The binder covers a patch of an RNA-binding S4 domain-containing protein where a helix meets a stretch of loops, a surface that mixes nonpolar side chains with basic ones.

Target sequence: MPETKKIKINTEYIKLDQLLKFAGLTMTGGEAKTAVASGSVMVNGAPCLLRGKKIRAGDTVSYNGVVIEVISQ

The starting binder is a nanobody, numbered sequentially along its chain: QVQLQESGGGLVQAGGSLRLSCAASGSISSNDVMGWYRQAPGKQRELVAHSEEGEPPTYADSVKGRFTISRDNAKNTVYLQMNSLKPEDTAVYYCNAQRLLPSGDVDTYWGQGTQVTVSS

Backbone model:
Amino acid sequence: MPETKKIKINTEYIKLDQLLKFAGLTMTGGEAKTAVASGSVMVNGAPCLLRGKKIRAGDTVSYNGVVIEVISQ
Amino acid sequence: QVQLQESGGGLVQAGGSLRLSCAASGSISSNDVMGWYRQAPGKQRELVAHSEEGEPPTYADSVKGRFTISRDNAKNTVYLQMNSLKPEDTAVYYCNAQRLLPSGDVDTYWGQGTQVTVSS
């Protein structure tokens, strides 16, 4: 059963690797880099290999059975 | 605008080899992440390998040691050398390019795919 988290950001964006760490899906930046490089991270339903992608309110990110909905504060 | 064209697919017996090519037309930078995905019938598309300048290539566990990705930036082409092929490698193979823009957005490009069929 997929688990969904809503993550509030108070800035215009958060970088994809930073989001994974901020949301607790990875513990370190190195773990986030590996997760993105593995091809297991989806942004808005498409695979994303670029850890520097800016994620904004309204975007959806999934990794390891967890779905993150990013919302504005 | 970038177009990607795969070639080199076909029918091969288990244990055989194929070399896939993906030629890019248009503006592909050496900093773009180039890679290969595959999709077998009834399964989701999965990453096979990708190449990013300045980094070691990344491979799916199922293909490590058998497949090699390489890149010829002068020819705007990426290759996938597939050795020791198994029936479970049967799939449509798609070339993919991803570019991080200064805006932080990602442009993504897909080829039309090339069929690889591995018979026992």

Every structure and every effect on binding here is computed by a model, not measured. Each mutant is made from, and compared with, the best design so far, called the template.

Q: Would H50W with L100E be predicted to tighten or loosen the grip on the target?

A: Loosen it greatly, leaving no reliable pose. In the template, His50 of CDR2 hydrogen-bonds to the backbone of target Ala37 and packs against Ala37 and Leu49, while Leu100 of CDR3 rests on target Leu50 and Gly52. Tryptophan may crowd the first site, and glutamate brings charge to the nonpolar second.

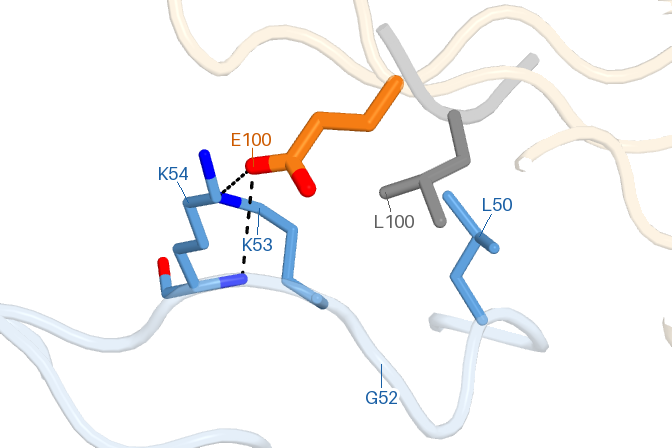
L100E beside target Leu50, Gly52, Lys53 and Lys54, with the old side chain gray, the new one orange and the target's residues blue. Only one of the repeated predictions is pictured each time, with dashes for its possible hydrogen bonds; the discussion ignores those that don't recur across predictions.

Q: Rate the predicted effect of S29D with D105N: helps, hurts, or neutral?

A: Hurts. Position 29 in CDR1 makes no lasting contact either way. In CDR3, Asp105 grazes target Lys53, and Asn105 grazes Lys53 and Arg56. Losing a negative charge beside these basic residues may cost some attraction.

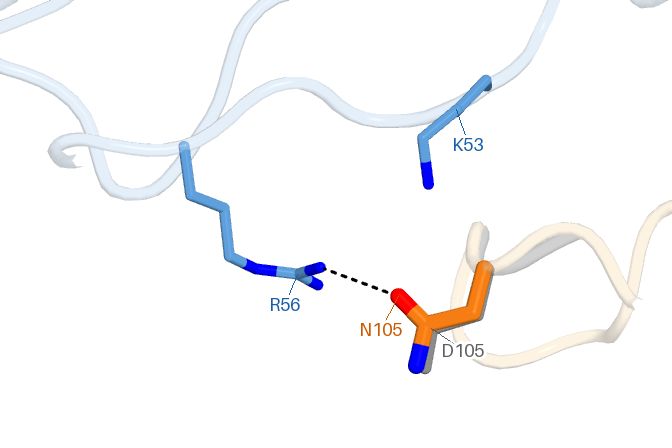
D105N with target Lys53 and Arg56.

Q: Would V33I with D105Y be considered affinity-maturing in the model?

A: No, predicted affinity erodes sharply, and the placement becomes uncertain. Val33 of CDR1 sits against target Leu49 and Leu50, where even an extra methyl group might not fit. Tyrosine also replaces the acid near target Lys53, so either replacement could be responsible.

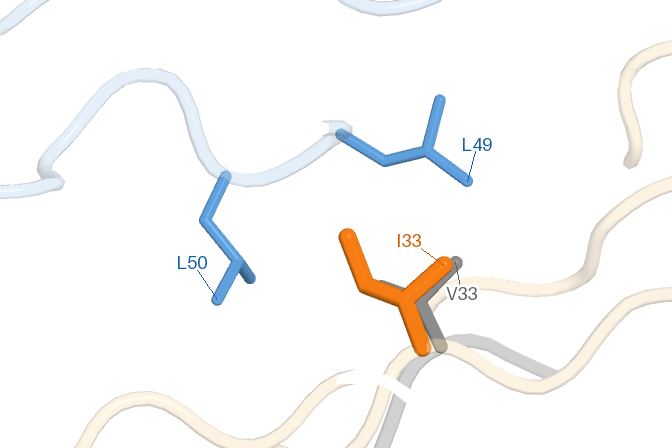
V33I with target Leu49 and Leu50.

Q: Should we expect S103L with G104S to tighten or loosen the grip?

A: Loosen it considerably, with no dependable pose. These CDR3 residues normally bind through their backbones, Ser103 to target Arg56 and Gly104 to the backbone of target Lys54. Glycine allows bends that other residues resist, which this loop may need.

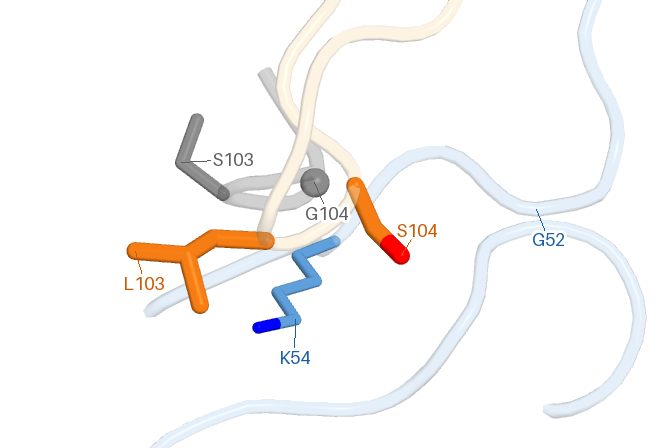
G104S and S103L with target Gly52 and Lys54.

Q: Is G104D with V106A predicted to help, hurt, or be neutral?

A: It hurts badly, and the model cannot settle on a pose. Aspartate may strain the backbone that pairs with target Lys54, while alanine shortens Val106, the CDR3 side chain lying against target Leu50 and Lys53.

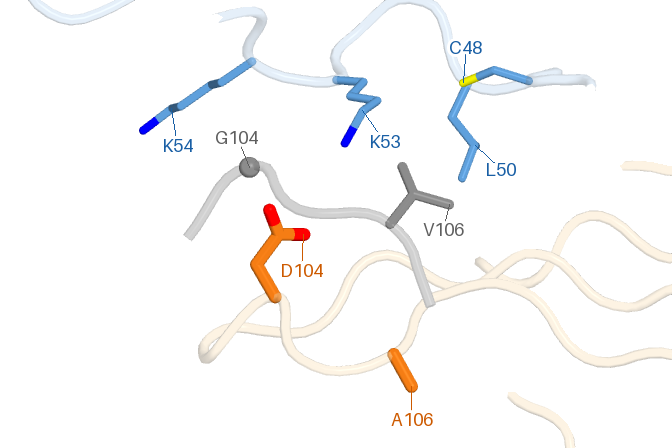
G104D and V106A, laid onto the earlier design's pose, with target Cys48, Leu50, Lys53 and Lys54.

Q: Would R99W with G104Q be expected to mature affinity?

A: No, computed affinity falls steeply, again without a trustworthy pose. Arg99 of CDR3 only brushes target Leu50, so it has little direct contact to lose. Tryptophan could reshape the loop, or glutamine could upset the backbone bond to target Lys54.

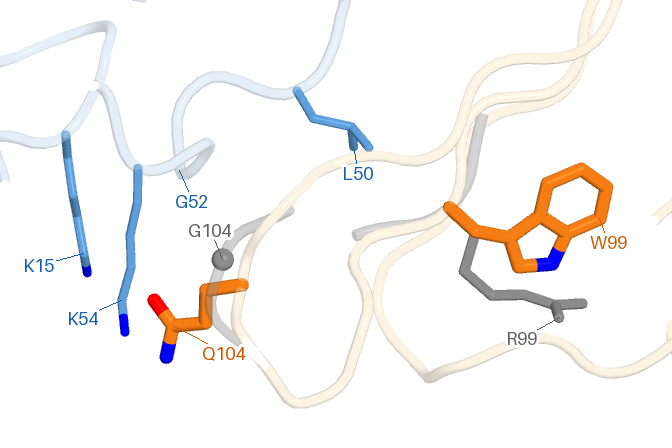
G104Q and R99W with target Lys15, Leu50, Gly52 and Lys54.

Q: Would E52D with V106A tighten or loosen the modelled grip?

A: Loosen it. Neither acid at CDR2 position 52 holds a steady contact. Ala106 hardly reaches target Leu50 and Lys53, where valine packs. The binder's Leu100 now leans on Lys53, but apparently cannot make up the loss.

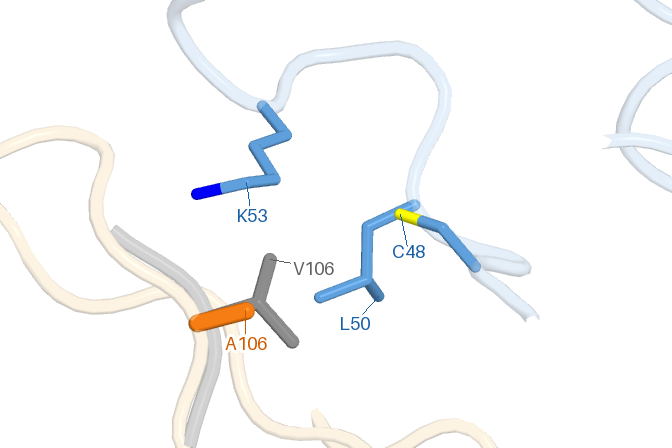
V106A with target Cys48, Leu50 and Lys53.

Q: How does Q98A with G104Y rate in the prediction?

A: It hurts severely, and no convincing pose emerges. Gln98 of CDR3 hydrogen-bonds to the backbone of target Pro47 and Leu49 and packs against Leu49 and Leu50. Alanine has no side chain capable of those bonds, and tyrosine adds a large ring where glycine meets target Lys54.

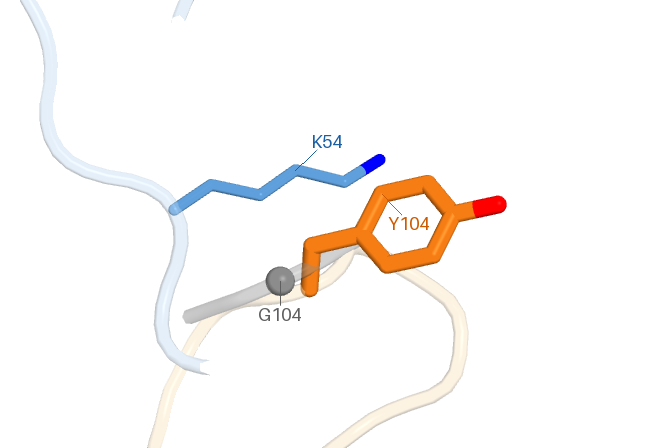
G104Y, laid onto the earlier design's pose, with target Lys54.

Q: Does P57L with P102R count as affinity-maturing in the model?

A: Yes, predicted affinity matures, and this mutant becomes the template. Position 57 in CDR2 has no lasting contact before or after, and position 102 in CDR3 still just skims target Lys54. The contacts do not explain the gain, though removing prolines may let the loops settle.

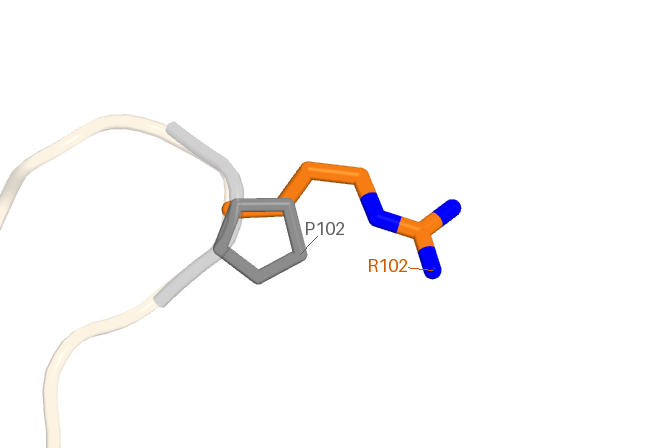
P102R, with no target residue near enough to draw.

Q: Would E52Q with T58V be expected to tighten or loosen the grip?

A: Tighten it, and both replacements enter the template. In CDR2, Val58 packs against target Ala37, which threonine only grazes, and swapping a hydroxyl for a methyl suits that nonpolar neighbour. Gln52 brushes target Leu50 as glutamate does, but without the charge. Either may contribute, and the gain comes despite binder Leu100 losing its packing on Leu50.

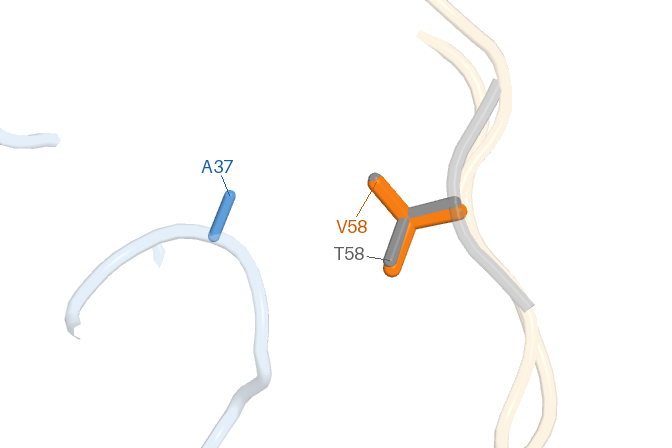
T58V with target Ala37.

Q: Rate the computed effect of Q98S with G104L: helps, hurts, or neutral?

A: Hurts, and the binder docks differently. The bonds from Gln98 to target Pro47 and Leu49 disappear, as does the one from Gly104 to target Lys54. Ser98 instead meets target Phe22, and Leu104 meets target Thr11 and Tyr13, suggesting that the original site has lost its anchors.

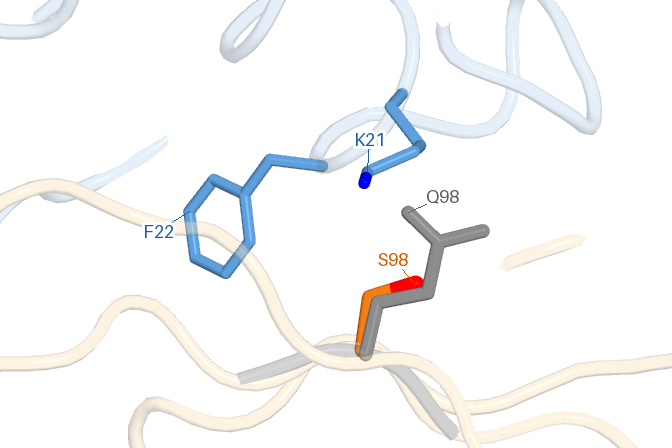
Q98S, with the old binder laid onto the new pose, beside target Lys21 and Phe22.

Q: Would L100Q with D105E be predicted to mature affinity?

A: No, predicted affinity erodes markedly. Gln100 trades packing on target Gly52 for a hydrogen bond to its backbone, and Glu105 goes from a glancing contact to salt bridges with target Lys53 and Arg56. Meanwhile, binder Gln98 stops packing on target Leu50. Exposed polar bonds compete with water and may not repay lost packing.

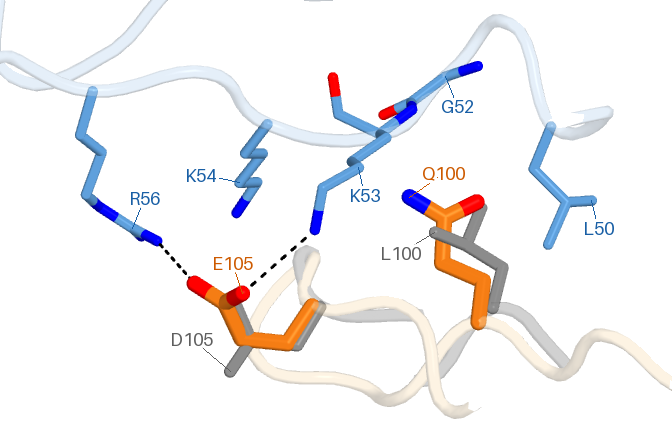
L100Q and D105E with target Leu50, Gly52, Lys53, Lys54 and Arg56.

Q: Does E55Y with S103N tighten or loosen the predicted grip?

A: It loosens it. Glu55 of CDR2 forms a salt bridge with Lys33 on the target's helix, whereas Tyr55 finds no steady partner. Asn103 keeps the backbone bond to target Arg56, making the lost bridge the likelier cause.

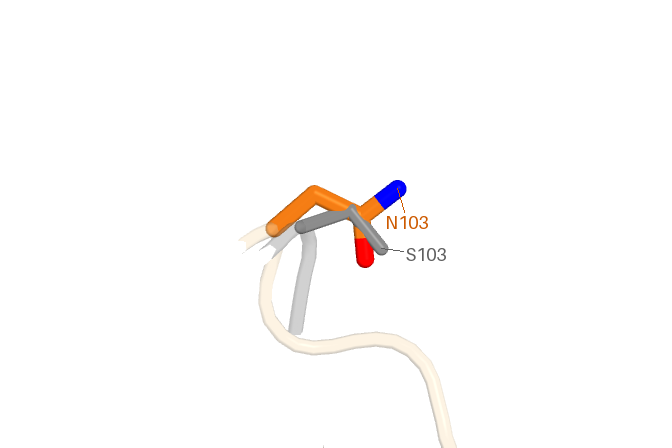
S103N, with no target residue close enough to show.

Q: Is S29F with N31F expected to help, hurt, or be neutral?

A: It helps, and the template takes both replacements. Neither CDR1 position holds a steady target contact before or after. However, binder Asp32 and Gln52 now pack on target Leu50, and Gln52 hydrogen-bonds to the backbone of target Leu49. The rings may act indirectly by repositioning the loops.

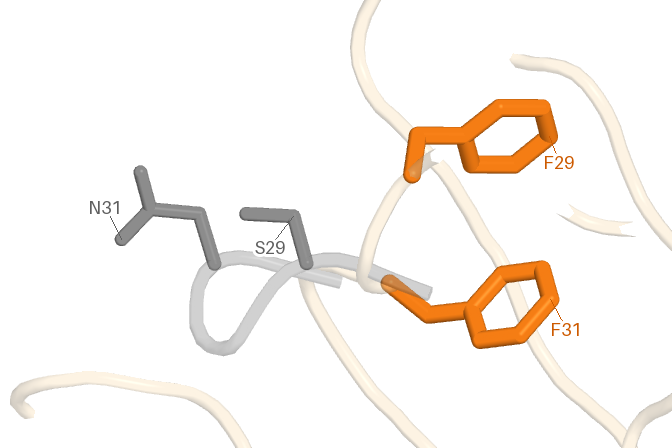
S29F and N31F, with the old binder laid onto the new pose and no target residue near enough to draw.

Q: Would the model consider D32S with G104L affinity-maturing?

A: No, computed affinity erodes. Ser32 still packs on target Leu50, and Leu104 keeps the backbone bond to target Lys54 while adding packing on Tyr13 and Lys54. Binder Asp105 gains a salt bridge to target Arg56, and Ser103 switches its bond from Arg56 to Lys54. But binder Gln52 loses its bond to target Leu49 and Leu100 leaves target Gly52, so the rearrangement seems a poor trade.

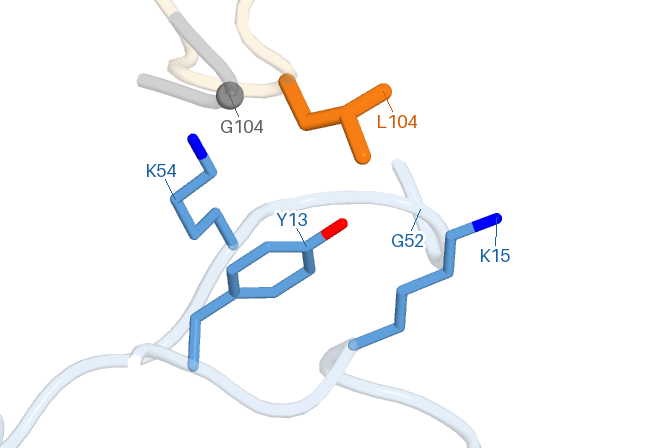
G104L with target Tyr13, Lys15, Gly52 and Lys54.

Q: Would Q52D with V106A be predicted to tighten or loosen the grip?

A: Loosen it greatly. The shorter Asp52 gives up the bond to target Leu49 and the packing on Leu50, and Ala106 only skims target Leu50 and Lys53. Binder Asp32 and Val33 also let go of Leu50. Leu100 gains packing on target Lys53 and Asp105 bridges to target Arg56, but uncovering Leu50 probably matters more.

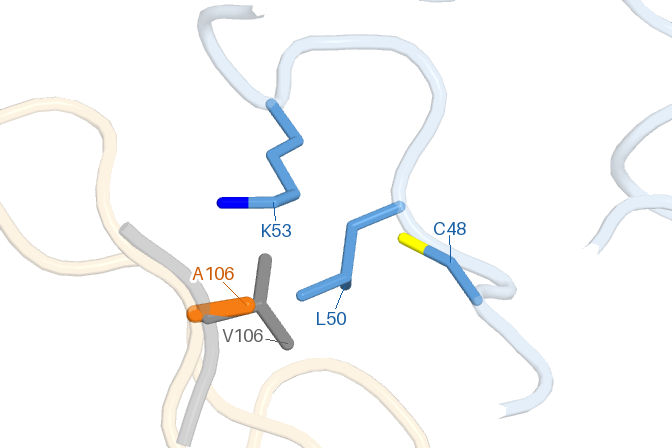
V106A with target Cys48, Leu50 and Lys53.

Q: Rate G104R with D105G by its modelled effect: helps, hurts, or neutral?

A: Hurts badly. Arg104 retains the backbone bond to target Lys54 and packs against it, and Gly105 grazes target Lys53 as aspartate does. Binder Ser103 loses its bond to target Arg56. Adding a base and removing an acid probably suits this positive patch poorly.

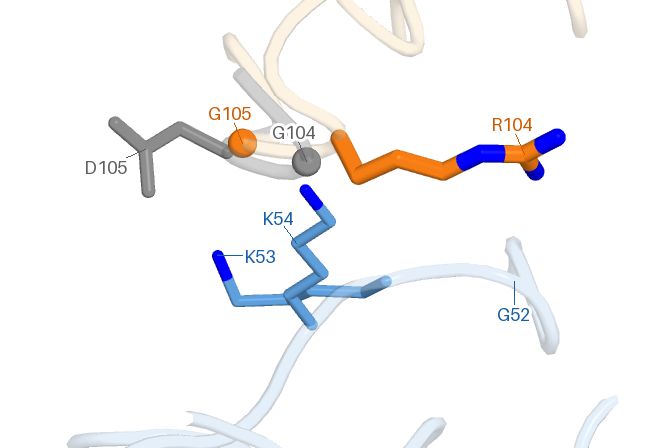
G104R and D105G with target Gly52, Lys53 and Lys54.

Q: Is R99W with G104N an affinity-maturing change, as computed?

A: No, predicted affinity drops sharply. Trp99, like arginine, merely brushes target Leu50. Asn104 packs on target Lys54 but loses the backbone bond, while binder Leu100 and Ser103 release target Gly52 and Arg56. The loop appears to slip out of position.

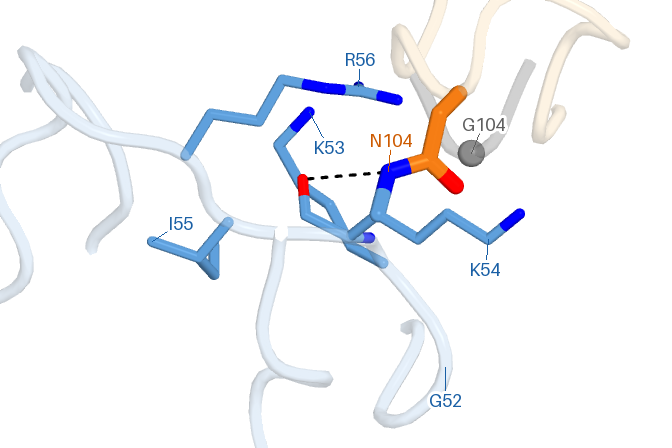
G104N with target Gly52, Lys53, Lys54, Ile55 and Arg56.

Q: Should N96P with S103F tighten or loosen the computed grip?

A: Loosen it substantially. Phe103 preserves the backbone bond to target Arg56, but Pro96, at the base of CDR3, loses asparagine's light touch on target Leu49. Framework Tyr37 stops packing on target Pro47, and binder Gln98 on target Leu49. Proline lacks a backbone NH and may distort the strand supporting the loop.

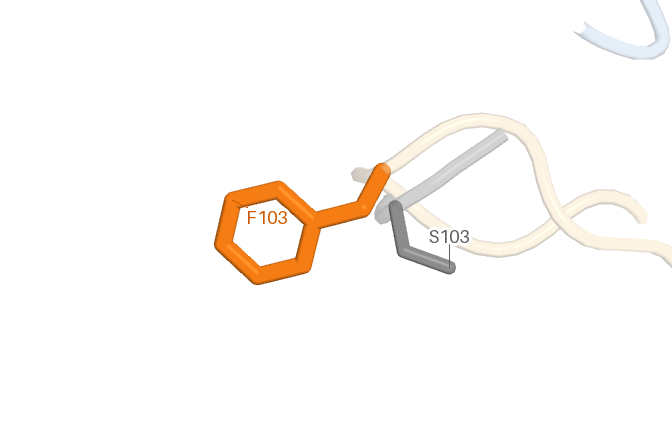
S103F, with no target residue close enough to draw.

The best design carries S29F, N31F, E52Q, P57L, T58V and P102R. It is predicted to bind far better than the start, with a confidently modelled interface.

Final sequence: QVQLQESGGGLVQAGGSLRLSCAASGSIFSFDVMGWYRQAPGKQRELVAHSQEGEPLVYADSVKGRFTISRDNAKNTVYLQMNSLKPEDTAVYYCNAQRLLRSGDVDTYWGQGTQVTVSS

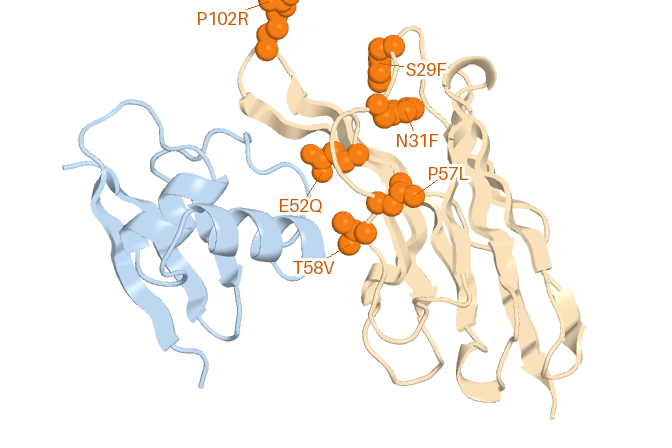
The whole final complex, with the target pale blue, the binder pale orange and side chains that differ from the start as orange spheres.

The predictions favor a binder that closely covers target Leu49 and Leu50, using Asp32, Val33, His50, Gln52, Gln98 and Val106. The glutamines and the histidine also reach the target's backbone with hydrogen bonds, at Pro47, Leu49 and Ala37. On the target's helix, Ala37 suits a small nonpolar partner such as Val58, and Lys33 an acid such as Glu55. Framework Tyr37 and Trp110 lie against target Pro47, and framework Leu47 against target Ser38.

Along the target's basic loop, the model favors leucine at binder position 100, against target Gly52, and an undisturbed backbone at Ser103 and Gly104. Every mutant that replaces Gly104 fares worse, although replacements always come in pairs, so no single one is proven responsible. With that caution, the predictions argue against shortening binder Gln52, Gln98 or Val106, placing proline at position 96, adding positive charge beside target Lys54, and giving up close packing for exposed salt bridges.